**Computed effects of paired substitutions in a nanobody against FlhE**

The target is flagellar protein FlhE from Alcaligenes, of which the sequence may be one domain.

Target sequence: MKIRFSIASITFIIIQFFSLTSPAYAAASFWTGLQTIKLTSLGMHQFSYNPIQLGHTIPAGAKIHRIEAHMEGDQIDRIASQTYVCWNGTTQCVQMYGKHLTTRFFNDFDASKPIYVVVRVDNFGGLYPPAFSPTSVTVYYTY

Starting nanobody, the binder, numbered sequentially along the chain: QVQLVESGGGLVQPGRSLRLSCAASGYTVSESGIAWYRQAPGKQRELVASILFNGSTNYADSVKGRFTISRDNGKNTVYLQMNSLKPEDTAVYYCNVPTRFYWGQGTQVTVSS

Backbone model:
Amino acid sequence: MKIRFSIASITFIIIQFFSLTSPAYAAASFWTGLQTIKLTSLGMHQFSYNPIQLGHTIPAGAKIHRIEAHMEGDQIDRIASQTYVCWNGTTQCVQMYGKHLTTRFFNDFDASKPIYVVVRVDNFGGLYPPAFSPTSVTVYYTY
Amino acid sequence: QVQLVESGGGLVQPGRSLRLSCAASGYTVSESGIAWYRQAPGKQRELVASILFNGSTNYADSVKGRFTISRDNGKNTVYLQMNSLKPEDTAVYYCNVPTRFYWGQGTQVTVSS
Repeated sequence: MKIRFSIASITFIIIQFFSLTSPAYAAASFWTGLQTIKLTSLGMHQFSYNPIQLGHTIPAGAKIHRIEAHMEGDQIDRIASQTYVCWNGTTQCVQMYGKHLTTRFFNDFDASKPIYVVVRVDNFGGLYPPAFSPTSVTVYYTY
Repeated sequence: QVQLVESGGGLVQPGRSLRLSCAASGYTVSESGIAWYRQAPGKQRELVASILFNGSTNYADSVKGRFTISRDNGKNTVYLQMNSLKPEDTAVYYCNVPTRFYWGQGTQVTVSS
């Protein structure tokens, strides 16, 4: 016991420190949801992307790193509309211009919460409703 | 314009290895990441492995310990090293960015005696 100076404890600490000095990166993953949104009338439409309902398992404490949203199809090009991507409801939103959005606006927000795509249709541009757009939301997160 | 080209598939015996490549242009593979997916006949496409912006890797349970995803940023290429291949790994393999709606031709992997 006297010969066992703190080296054994320091050796355990050094081994722990060596393990902690390995190249470190935050764990990261993503979830994505795809649905064909259906725009039936003028005015507001709301589409929910809920990761849990989509079958994703989101680690506790997962934080948003970036959100990407993509709209497809030619019909959306013909309508006059305004599109928003919202976190956990419809009060914290960023506007999506065109058919692609990449945003860090929601960074550090809870990645397990639903994302909403909100579309206000101002004019169908001669299309007879409904208009359709396959639309994805991807949430990249760290944990 | 993002283009992702899969290569490296083939016919191999069980227990053998293959390395798939995903060469990207118009997209920097270290910026957001790349995922490998597979689709067996009559089945839904499934996520196999991903490597993301910070180097984090994730694997489907069915391939953990056998498959390794990696990237070479200098070549703008992501690889899937597939070891100890089983007949159940037979599928068309696709790489994609997580946000894209369309898929390339993929590369066929067939594991058969």

The structures and the binding effects reported here were computed, not measured, and however plausible they look they remain predictions.

1. Under N54D and F101N, the interface with the target was predicted to become much weaker, and the working design stayed as it was. Asn54, in the second CDR loop, had hydrogen-bonded through its side chain to the backbone of target Ala26. Phe101, in the third CDR loop, had packed against target Leu34, Glu72, Thr135 and Ser136. With Asp54 and Asn101, the model settled on no reliable placement for either residue. A likely reason is that the small, polar Asn101 could not replace the packing of an aromatic ring, though the two changes were not separated.

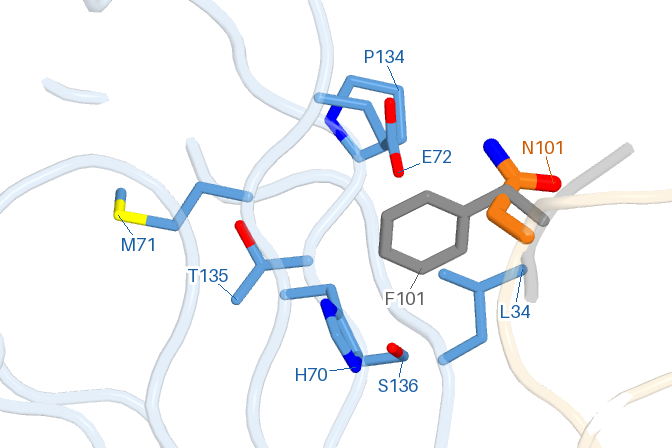
Close-up of F101N, with the old side chain in gray, the new one in orange and target residues, including Leu34, Glu72 and Ser136, in blue. Here and below, any dashes link polar atoms that lie close in one sampled model; a bond that most other predictions lack is treated as absent in the text.

2. It was F53Y and G55F whose consequences for binding were computed next: binding was predicted to worsen greatly, so neither substitution was kept. Phe53, in the second CDR loop, had packed on target Ala28 and His65, while Gly55 had made only slight contact with target Tyr25. Neither Tyr53 nor Phe55 was given a dependable position. Placing a bulky ring where glycine had sat may have crowded the loop, but the pair leaves the share of each change unknown.

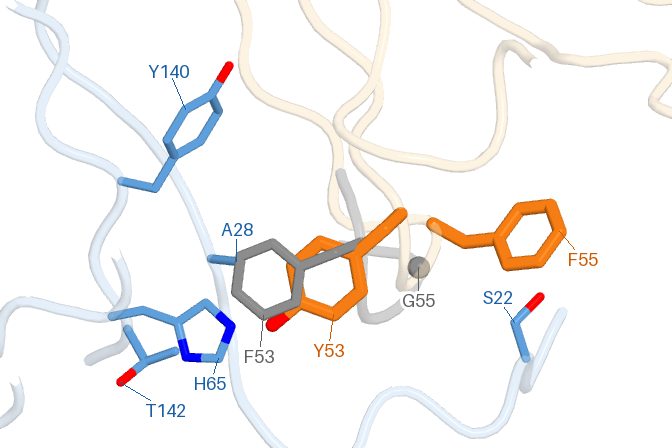
Close-up of F53Y and G55F, with target residues Ala28, His65, Tyr140 and Thr142 among those drawn.

3. From what the model said, T99Y and F101A together likely diminished binding by a large margin, and the working design was retained. Thr99, in the third CDR loop, had packed on target Glu68, His70, Thr138 and Tyr140, hydrogen-bonded to His70, and made a further hydrogen bond from its own backbone to Ser136. Phe101 had supplied the nearby packing on Leu34 and Glu72. The predicted position of both new side chains was uncertain. The mutant exchanged a small residue for a large one and a large one for a small one, which probably upset the fit of this loop.

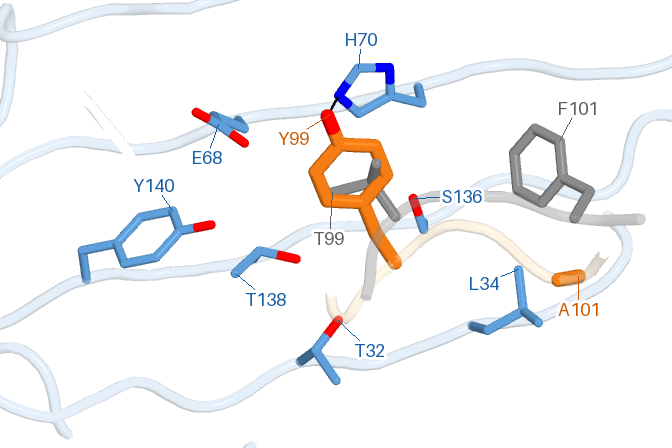
Close-up of T99Y and F101A, with target residues Leu34, Glu68, His70, Ser136 and Tyr140 among those drawn.

4. In comparison to the working design, the binder carrying N54S and F101I showed a large predicted loss of affinity for the target, and it was set aside. Asn54 had held the backbone of target Ala26 by a side-chain hydrogen bond, and Phe101 had packed along Leu34, Glu72, Thr135 and Ser136. No trustworthy contacts could be assigned to Ser54 or Ile101. Serine is polar but shorter than asparagine, and isoleucine is hydrophobic but lacks a ring, so either change may have cost contact.

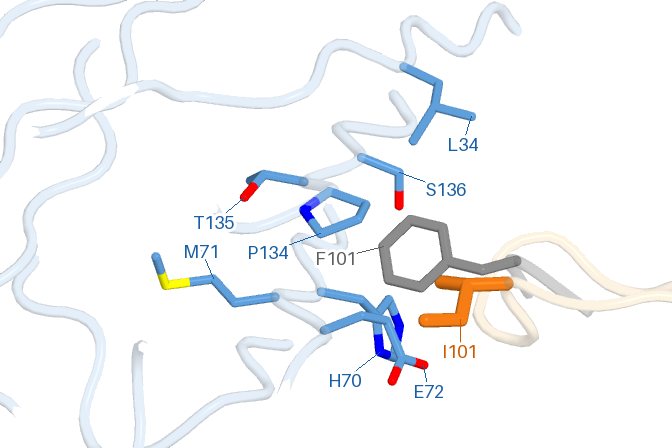
Close-up of F101I, with the variant laid onto the earlier design's pose and target residues Leu34, Glu72, Pro134 and Ser136 among those drawn.

5. With S32H and F101N engineered into this binder, the target was predicted to find it a much looser partner, and the working design did not change. Ser32, in the first CDR loop, had hydrogen-bonded to target Arg66 and packed on Tyr140, and Phe101 had made its usual contacts around Leu34 and Glu72. The model could place neither His32 nor Asn101 with confidence. The loss of the aromatic ring at 101 is a plausible cause, but this mutant cannot show what His32 would do alone.

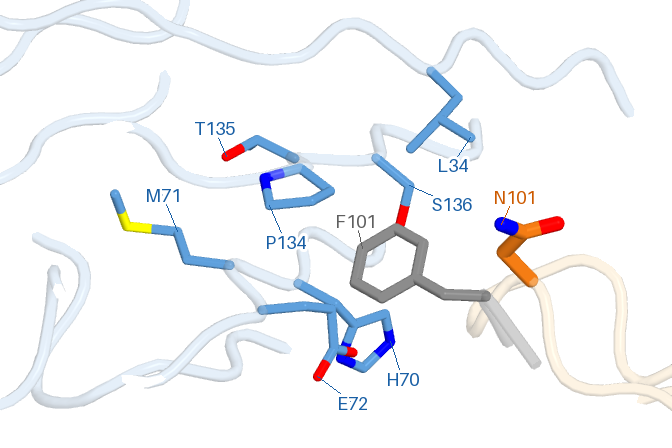
Close-up of F101N, with target residues Leu34, His70, Glu72 and Ser136 among those drawn.

6. Under S32M and F53Y, the interface with the target was expected to become far weaker, and both substitutions were dropped. Ser32 had offered a hydrogen bond to target Arg66 as well as packing on Tyr140, and Phe53 had lain against Ala28 and His65. Where Met32 and Tyr53 would sit remained unresolved. Methionine has no group suited to hydrogen bonding with a charged arginine, which may explain part of the loss.

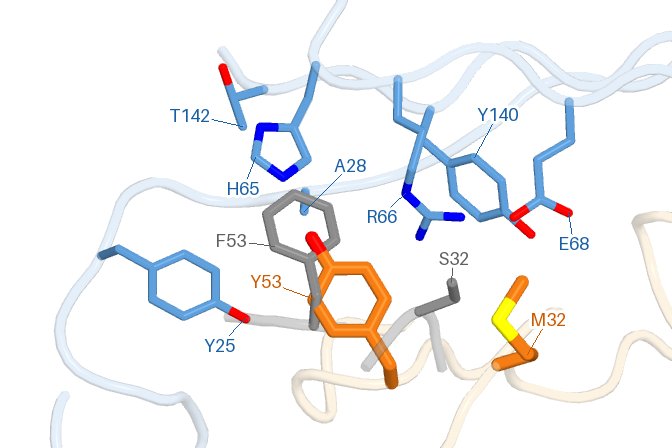
Close-up of S32M and F53Y, with target residues Ala28, His65, Arg66, Glu68 and Tyr140 among those drawn.

7. It was S32G and T99S whose consequences were computed here: binding was predicted to improve plainly, and this mutant became the working design. Gly32 gave up the hydrogen bond to target Arg66 and kept only slight contact with Arg66 and Tyr140. Ser99 lost the hydrogen bonds to His70 and Ser136 but formed one to Glu68, and still packed on Glu68, Thr138 and Tyr140. Elsewhere, the binder's Phe53 gained packing on Tyr140 and its Arg100 gained packing on His70. The smaller side chains may have let the loops settle closer, although the contacts listed do not fully account for the gain or divide it between the two changes.

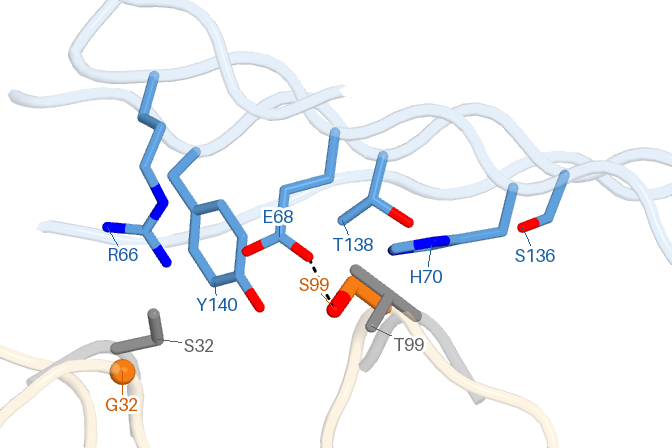
Close-up of S32G and T99S, with target residues Arg66, Glu68, His70, Ser136 and Tyr140 among those drawn.

8. From what the model said, G32K and N58Y likely diminished binding by a wide margin, and the working design was left with Gly32 and Asn58. Lys32 did form a salt bridge with target Glu68. Asn58, in the second CDR loop, had hydrogen-bonded through its side chain to the backbone of Ala28, whereas Tyr58 held no lasting contact with the target. The packing of Phe53 on Tyr140 and of Arg100 on His70 also disappeared. The new charge pair probably did not repay these losses.

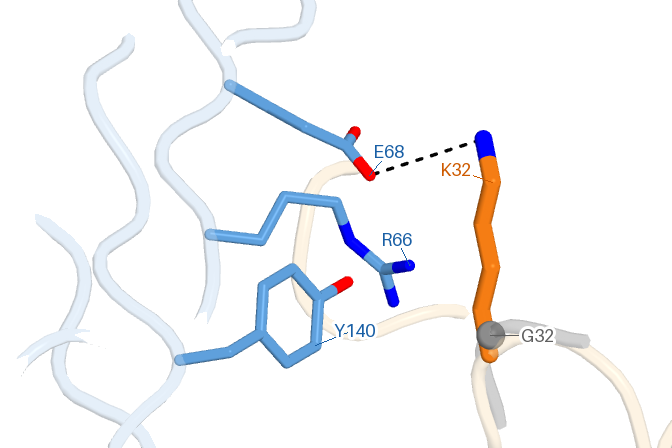
Close-up of G32K, with target residues Arg66, Glu68 and Tyr140 drawn.

9. In comparison to the working design, the binder carrying N54Y and G55P showed a plain predicted loss of affinity for the target, and it was not carried forward. The side-chain hydrogen bond from Asn54 to the backbone of target Ala26 was gone. In its place, Tyr54 packed on Ala26, Ala28 and Thr142, Pro55 packed on Tyr25, and the binder's Phe101 added contact with Pro134 and Thr135. More packing thus came with weaker predicted binding. The lost hydrogen bond may be part of the reason, but the contacts alone do not settle it.

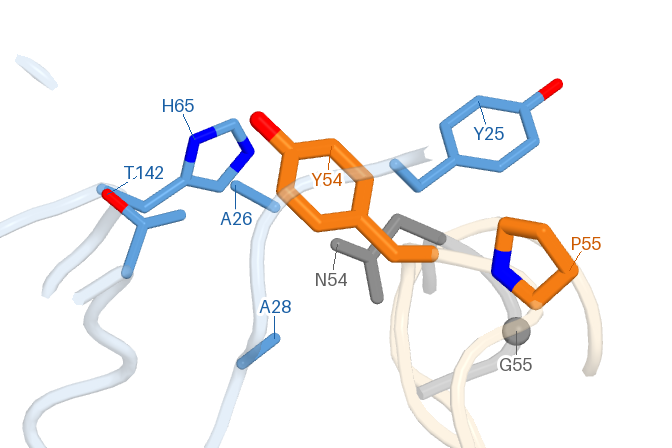
Close-up of N54Y and G55P, with target residues Tyr25, Ala26, Ala28, His65 and Thr142 drawn.

10. With F53Q and S99D engineered into this binder, the target was predicted to find it a much looser partner, so the working design stood. Phe53 had packed on target Ala28, His65 and Tyr140, and Ser99 had hydrogen-bonded to Glu68 while packing on Thr138 and Tyr140. Neither replacement reached a well-defined position. Asp99 would put a negative charge near the negative Glu68, a likely source of repulsion.

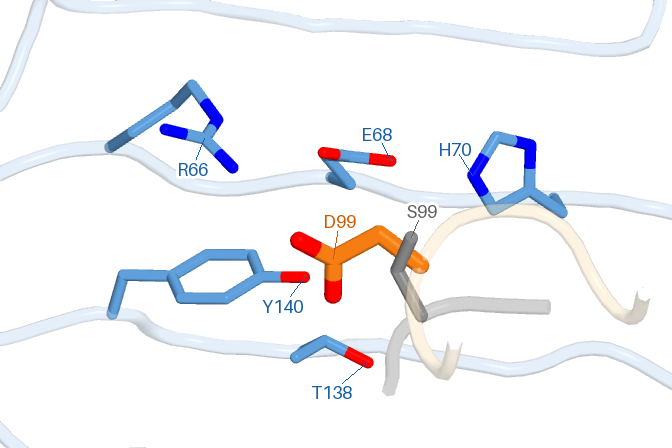
Close-up of S99D, with the variant laid onto the earlier design's pose and target residues Arg66, Glu68, His70, Thr138 and Tyr140 drawn.

11. Under F53D and R100S, the interface with the target was predicted to become much weaker, and neither substitution was adopted. Phe53 had covered target Ala28, His65 and Tyr140, and Arg100, in the third CDR loop, had packed on His70. The model gave no firm location for Asp53 or Ser100. A small charged residue in place of Phe53 probably removed the hydrophobic surface that this part of the target had met.

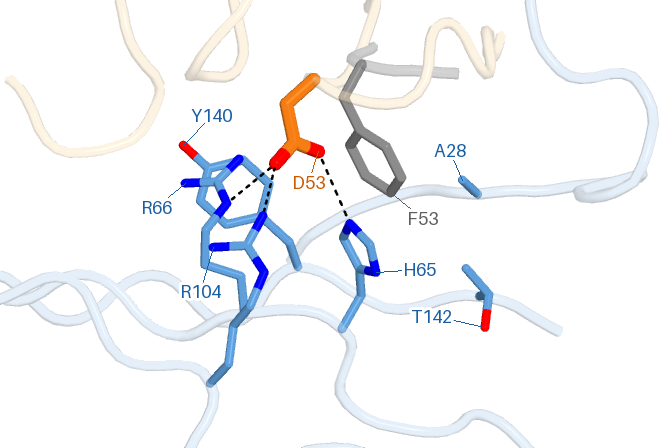
Close-up of F53D, with target residues Ala28, His65, Arg66, Tyr140 and Thr142 among those drawn.

12. It was S56G and S99Y whose consequences were examined next: binding was predicted to worsen greatly, and the working design was unaltered. Ser56, in the second CDR loop, had packed on target Ala28 and hydrogen-bonded through its side chain to that residue's backbone. Ser99 had hydrogen-bonded to Glu68. The contacts of Gly56 and Tyr99 could not be defined. Glycine has no side chain with which to make the bond at 56, and tyrosine may be too large at 99.

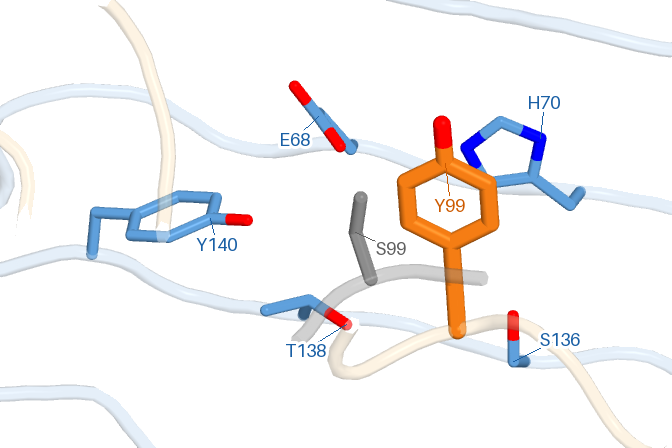
Close-up of S99Y, with target residues Glu68, His70, Ser136, Thr138 and Tyr140 drawn.

13. From what the model said, G32Y and N54F likely diminished binding severely, and the mutant was discarded. Gly32 had made only slight contact with target Arg66 and Tyr140, while Asn54 had bonded to the backbone of Ala26. Both new aromatic residues were left without a settled position. Phenylalanine cannot make a side-chain hydrogen bond of the kind Asn54 had provided, which probably contributed.

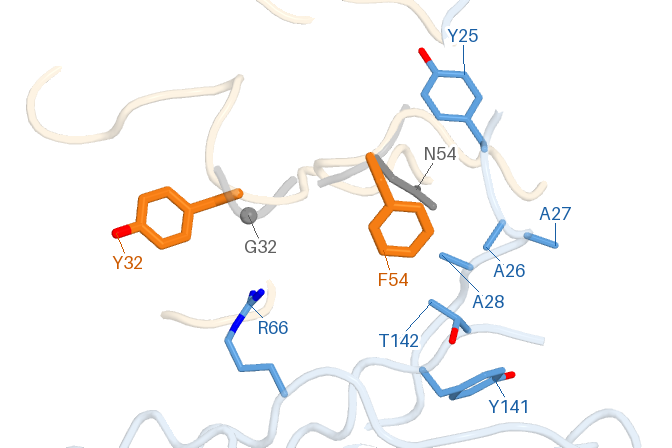
Close-up of G32Y and N54F, with the variant laid onto the earlier design's pose and target residues Ala26, Ala28, Arg66 and Thr142 among those drawn.

14. In comparison to the working design, the binder carrying L52Q and P98M showed a large predicted loss of affinity for the target, and Leu52 and Pro98 were retained. Leu52, in the second CDR loop, had packed on target Ala28, Ser29 and Phe30, and Pro98, in the third, on Phe30 and Tyr140. The modelled placement of both replacements was unreliable. Polar Gln52 was probably a poor match for the hydrophobic surface around Phe30, while the effect of Met98 remains unclear.

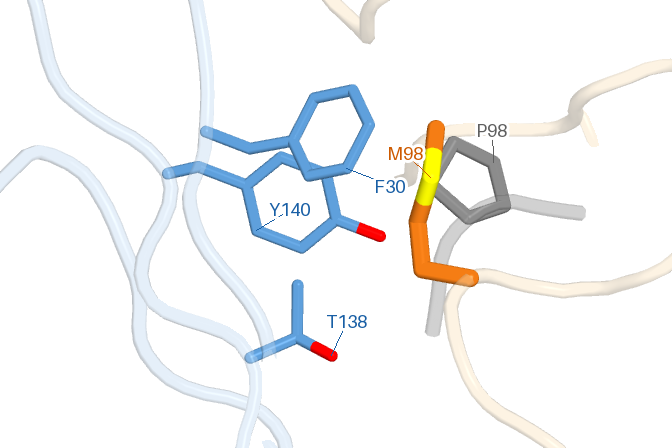
Close-up of P98M, with target residues Phe30, Thr138 and Tyr140 drawn.

15. With L52G and F53L engineered into this binder, the target was predicted to find it a far looser partner, and the working design was kept. Leu52 had packed on target Ala28, Ser29 and Phe30, next to Phe53 on Ala28, His65 and Tyr140. No convincing arrangement emerged for Gly52 or Leu53. The pair removed one hydrophobic side chain and one aromatic ring, so reduced packing is the likely explanation.

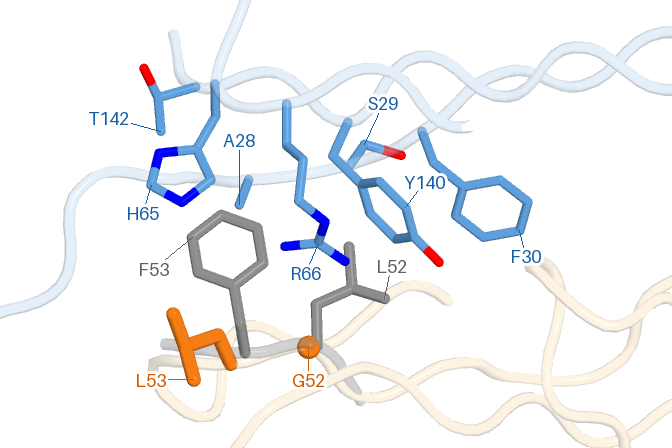
Close-up of L52G and F53L, with the variant laid onto the earlier design's pose and target residues Ala28, Phe30, His65 and Tyr140 among those drawn.

16. Under N54D and R100N, the interface with the target was predicted to become much weaker, and the working design again remained in place. Asn54 had bonded to the backbone of target Ala26, and Arg100 had packed on His70. Asp54 and Asn100 were both modelled too uncertainly to assign contacts. Asp54 is close to asparagine in size but negatively charged, so its charge may have been unwelcome.

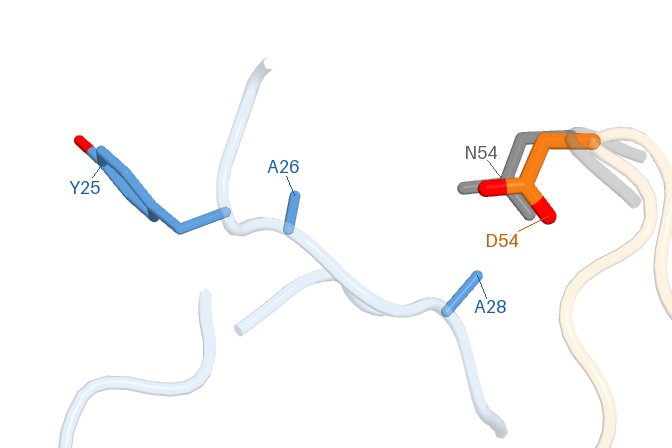
Close-up of N54D, with target residues Tyr25, Ala26 and Ala28 drawn.

17. It was L52R and N58T whose consequences were computed here: binding was predicted to worsen greatly, and neither change was kept. Leu52 had packed on target Ala28, Ser29 and Phe30, and the side chain of Asn58 had hydrogen-bonded to the backbone of Ala28. Arg52 and Thr58 could not be positioned with any assurance. A positive charge was probably ill suited to the largely hydrophobic contact that Leu52 had made.

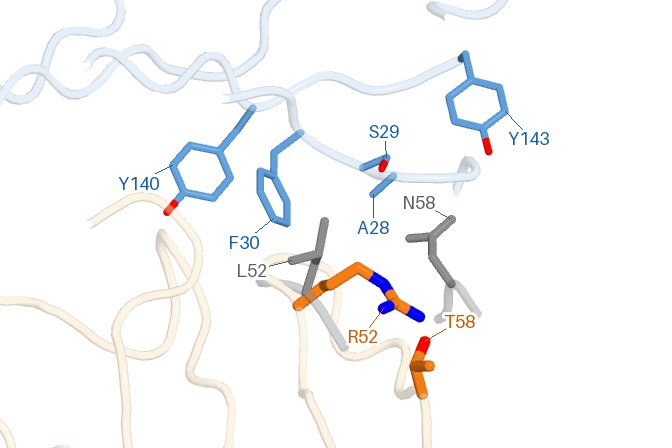
Close-up of L52R and N58T, with target residues Ala28, Ser29, Phe30 and Tyr140 among those drawn.

18. From what the model said, G32H and F53W likely enhanced binding plainly, and this mutant became the working design. Where Gly32 had made only slight contact, His32 hydrogen-bonded to target Arg66 and Glu68 and packed on both, as well as on Tyr140. Trp53 kept the packing of Phe53 on Ala28, His65 and Tyr140 and extended it to Thr142. The contact of the binder's Arg100 with His70 was lost. The larger aromatic surface and the added polar contacts probably outweighed that loss, though the two changes were not tested apart.

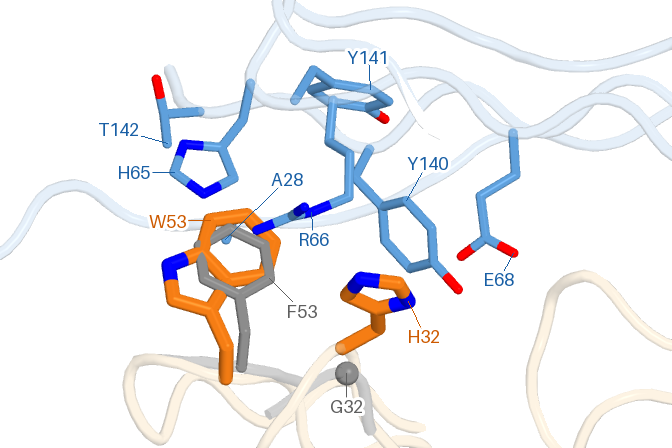
Close-up of G32H and F53W, with target residues His65, Arg66, Glu68, Tyr140 and Thr142 among those drawn.

The mutant from the eighteenth trial was the best overall. It differed from the starting nanobody by S32H, F53W and T99S and was predicted to bind far better, with moderate confidence in its modelled interface.

Final nanobody: QVQLVESGGGLVQPGRSLRLSCAASGYTVSEHGIAWYRQAPGKQRELVASILWNGSTNYADSVKGRFTISRDNGKNTVYLQMNSLKPEDTAVYYCNVPSRFYWGQGTQVTVSS

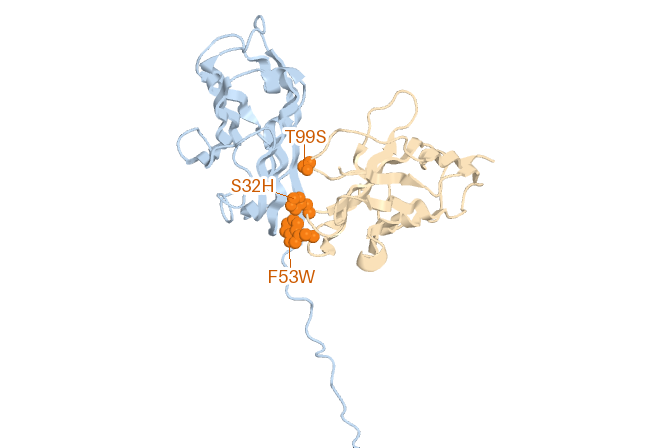
The whole final complex, with the target in pale blue, the binder in pale orange and the side chains that differ from the start shown as orange spheres.

For this target, the predictions favor a broad aromatic residue at binder position 53, against target Ala28, His65 and Tyr140. Trp served best, and Tyr, Gln, Asp and Leu all appeared in weaker mutants, always with a second change. They also favor hydrophobic Leu52 over Gln, Gly or Arg beside target Phe30, with Pro98 and Phe101 retained as packing residues. Asn, Ala and Ile at 101 each accompanied a large loss.

At position 54, Asn is favored for its hydrogen bond to the backbone of target Ala26, since Asp, Ser, Tyr and Phe all coincided with losses. Ser56 and Asn58 have similar roles at Ala28 and are best left alone. Position 99 appears to want a small hydroxyl residue near target Glu68, with bulky Tyr and negative Asp avoided. Position 32 depends on its surroundings: His accompanied a loss beside Asn101 but a gain beside Trp53, where it engaged Arg66 and Glu68. Because every mutant carried two substitutions, these preferences are firmest where several different pairings agree, as at 53, 54 and 101, and most tentative where a position was changed only once, as at 56 and 98.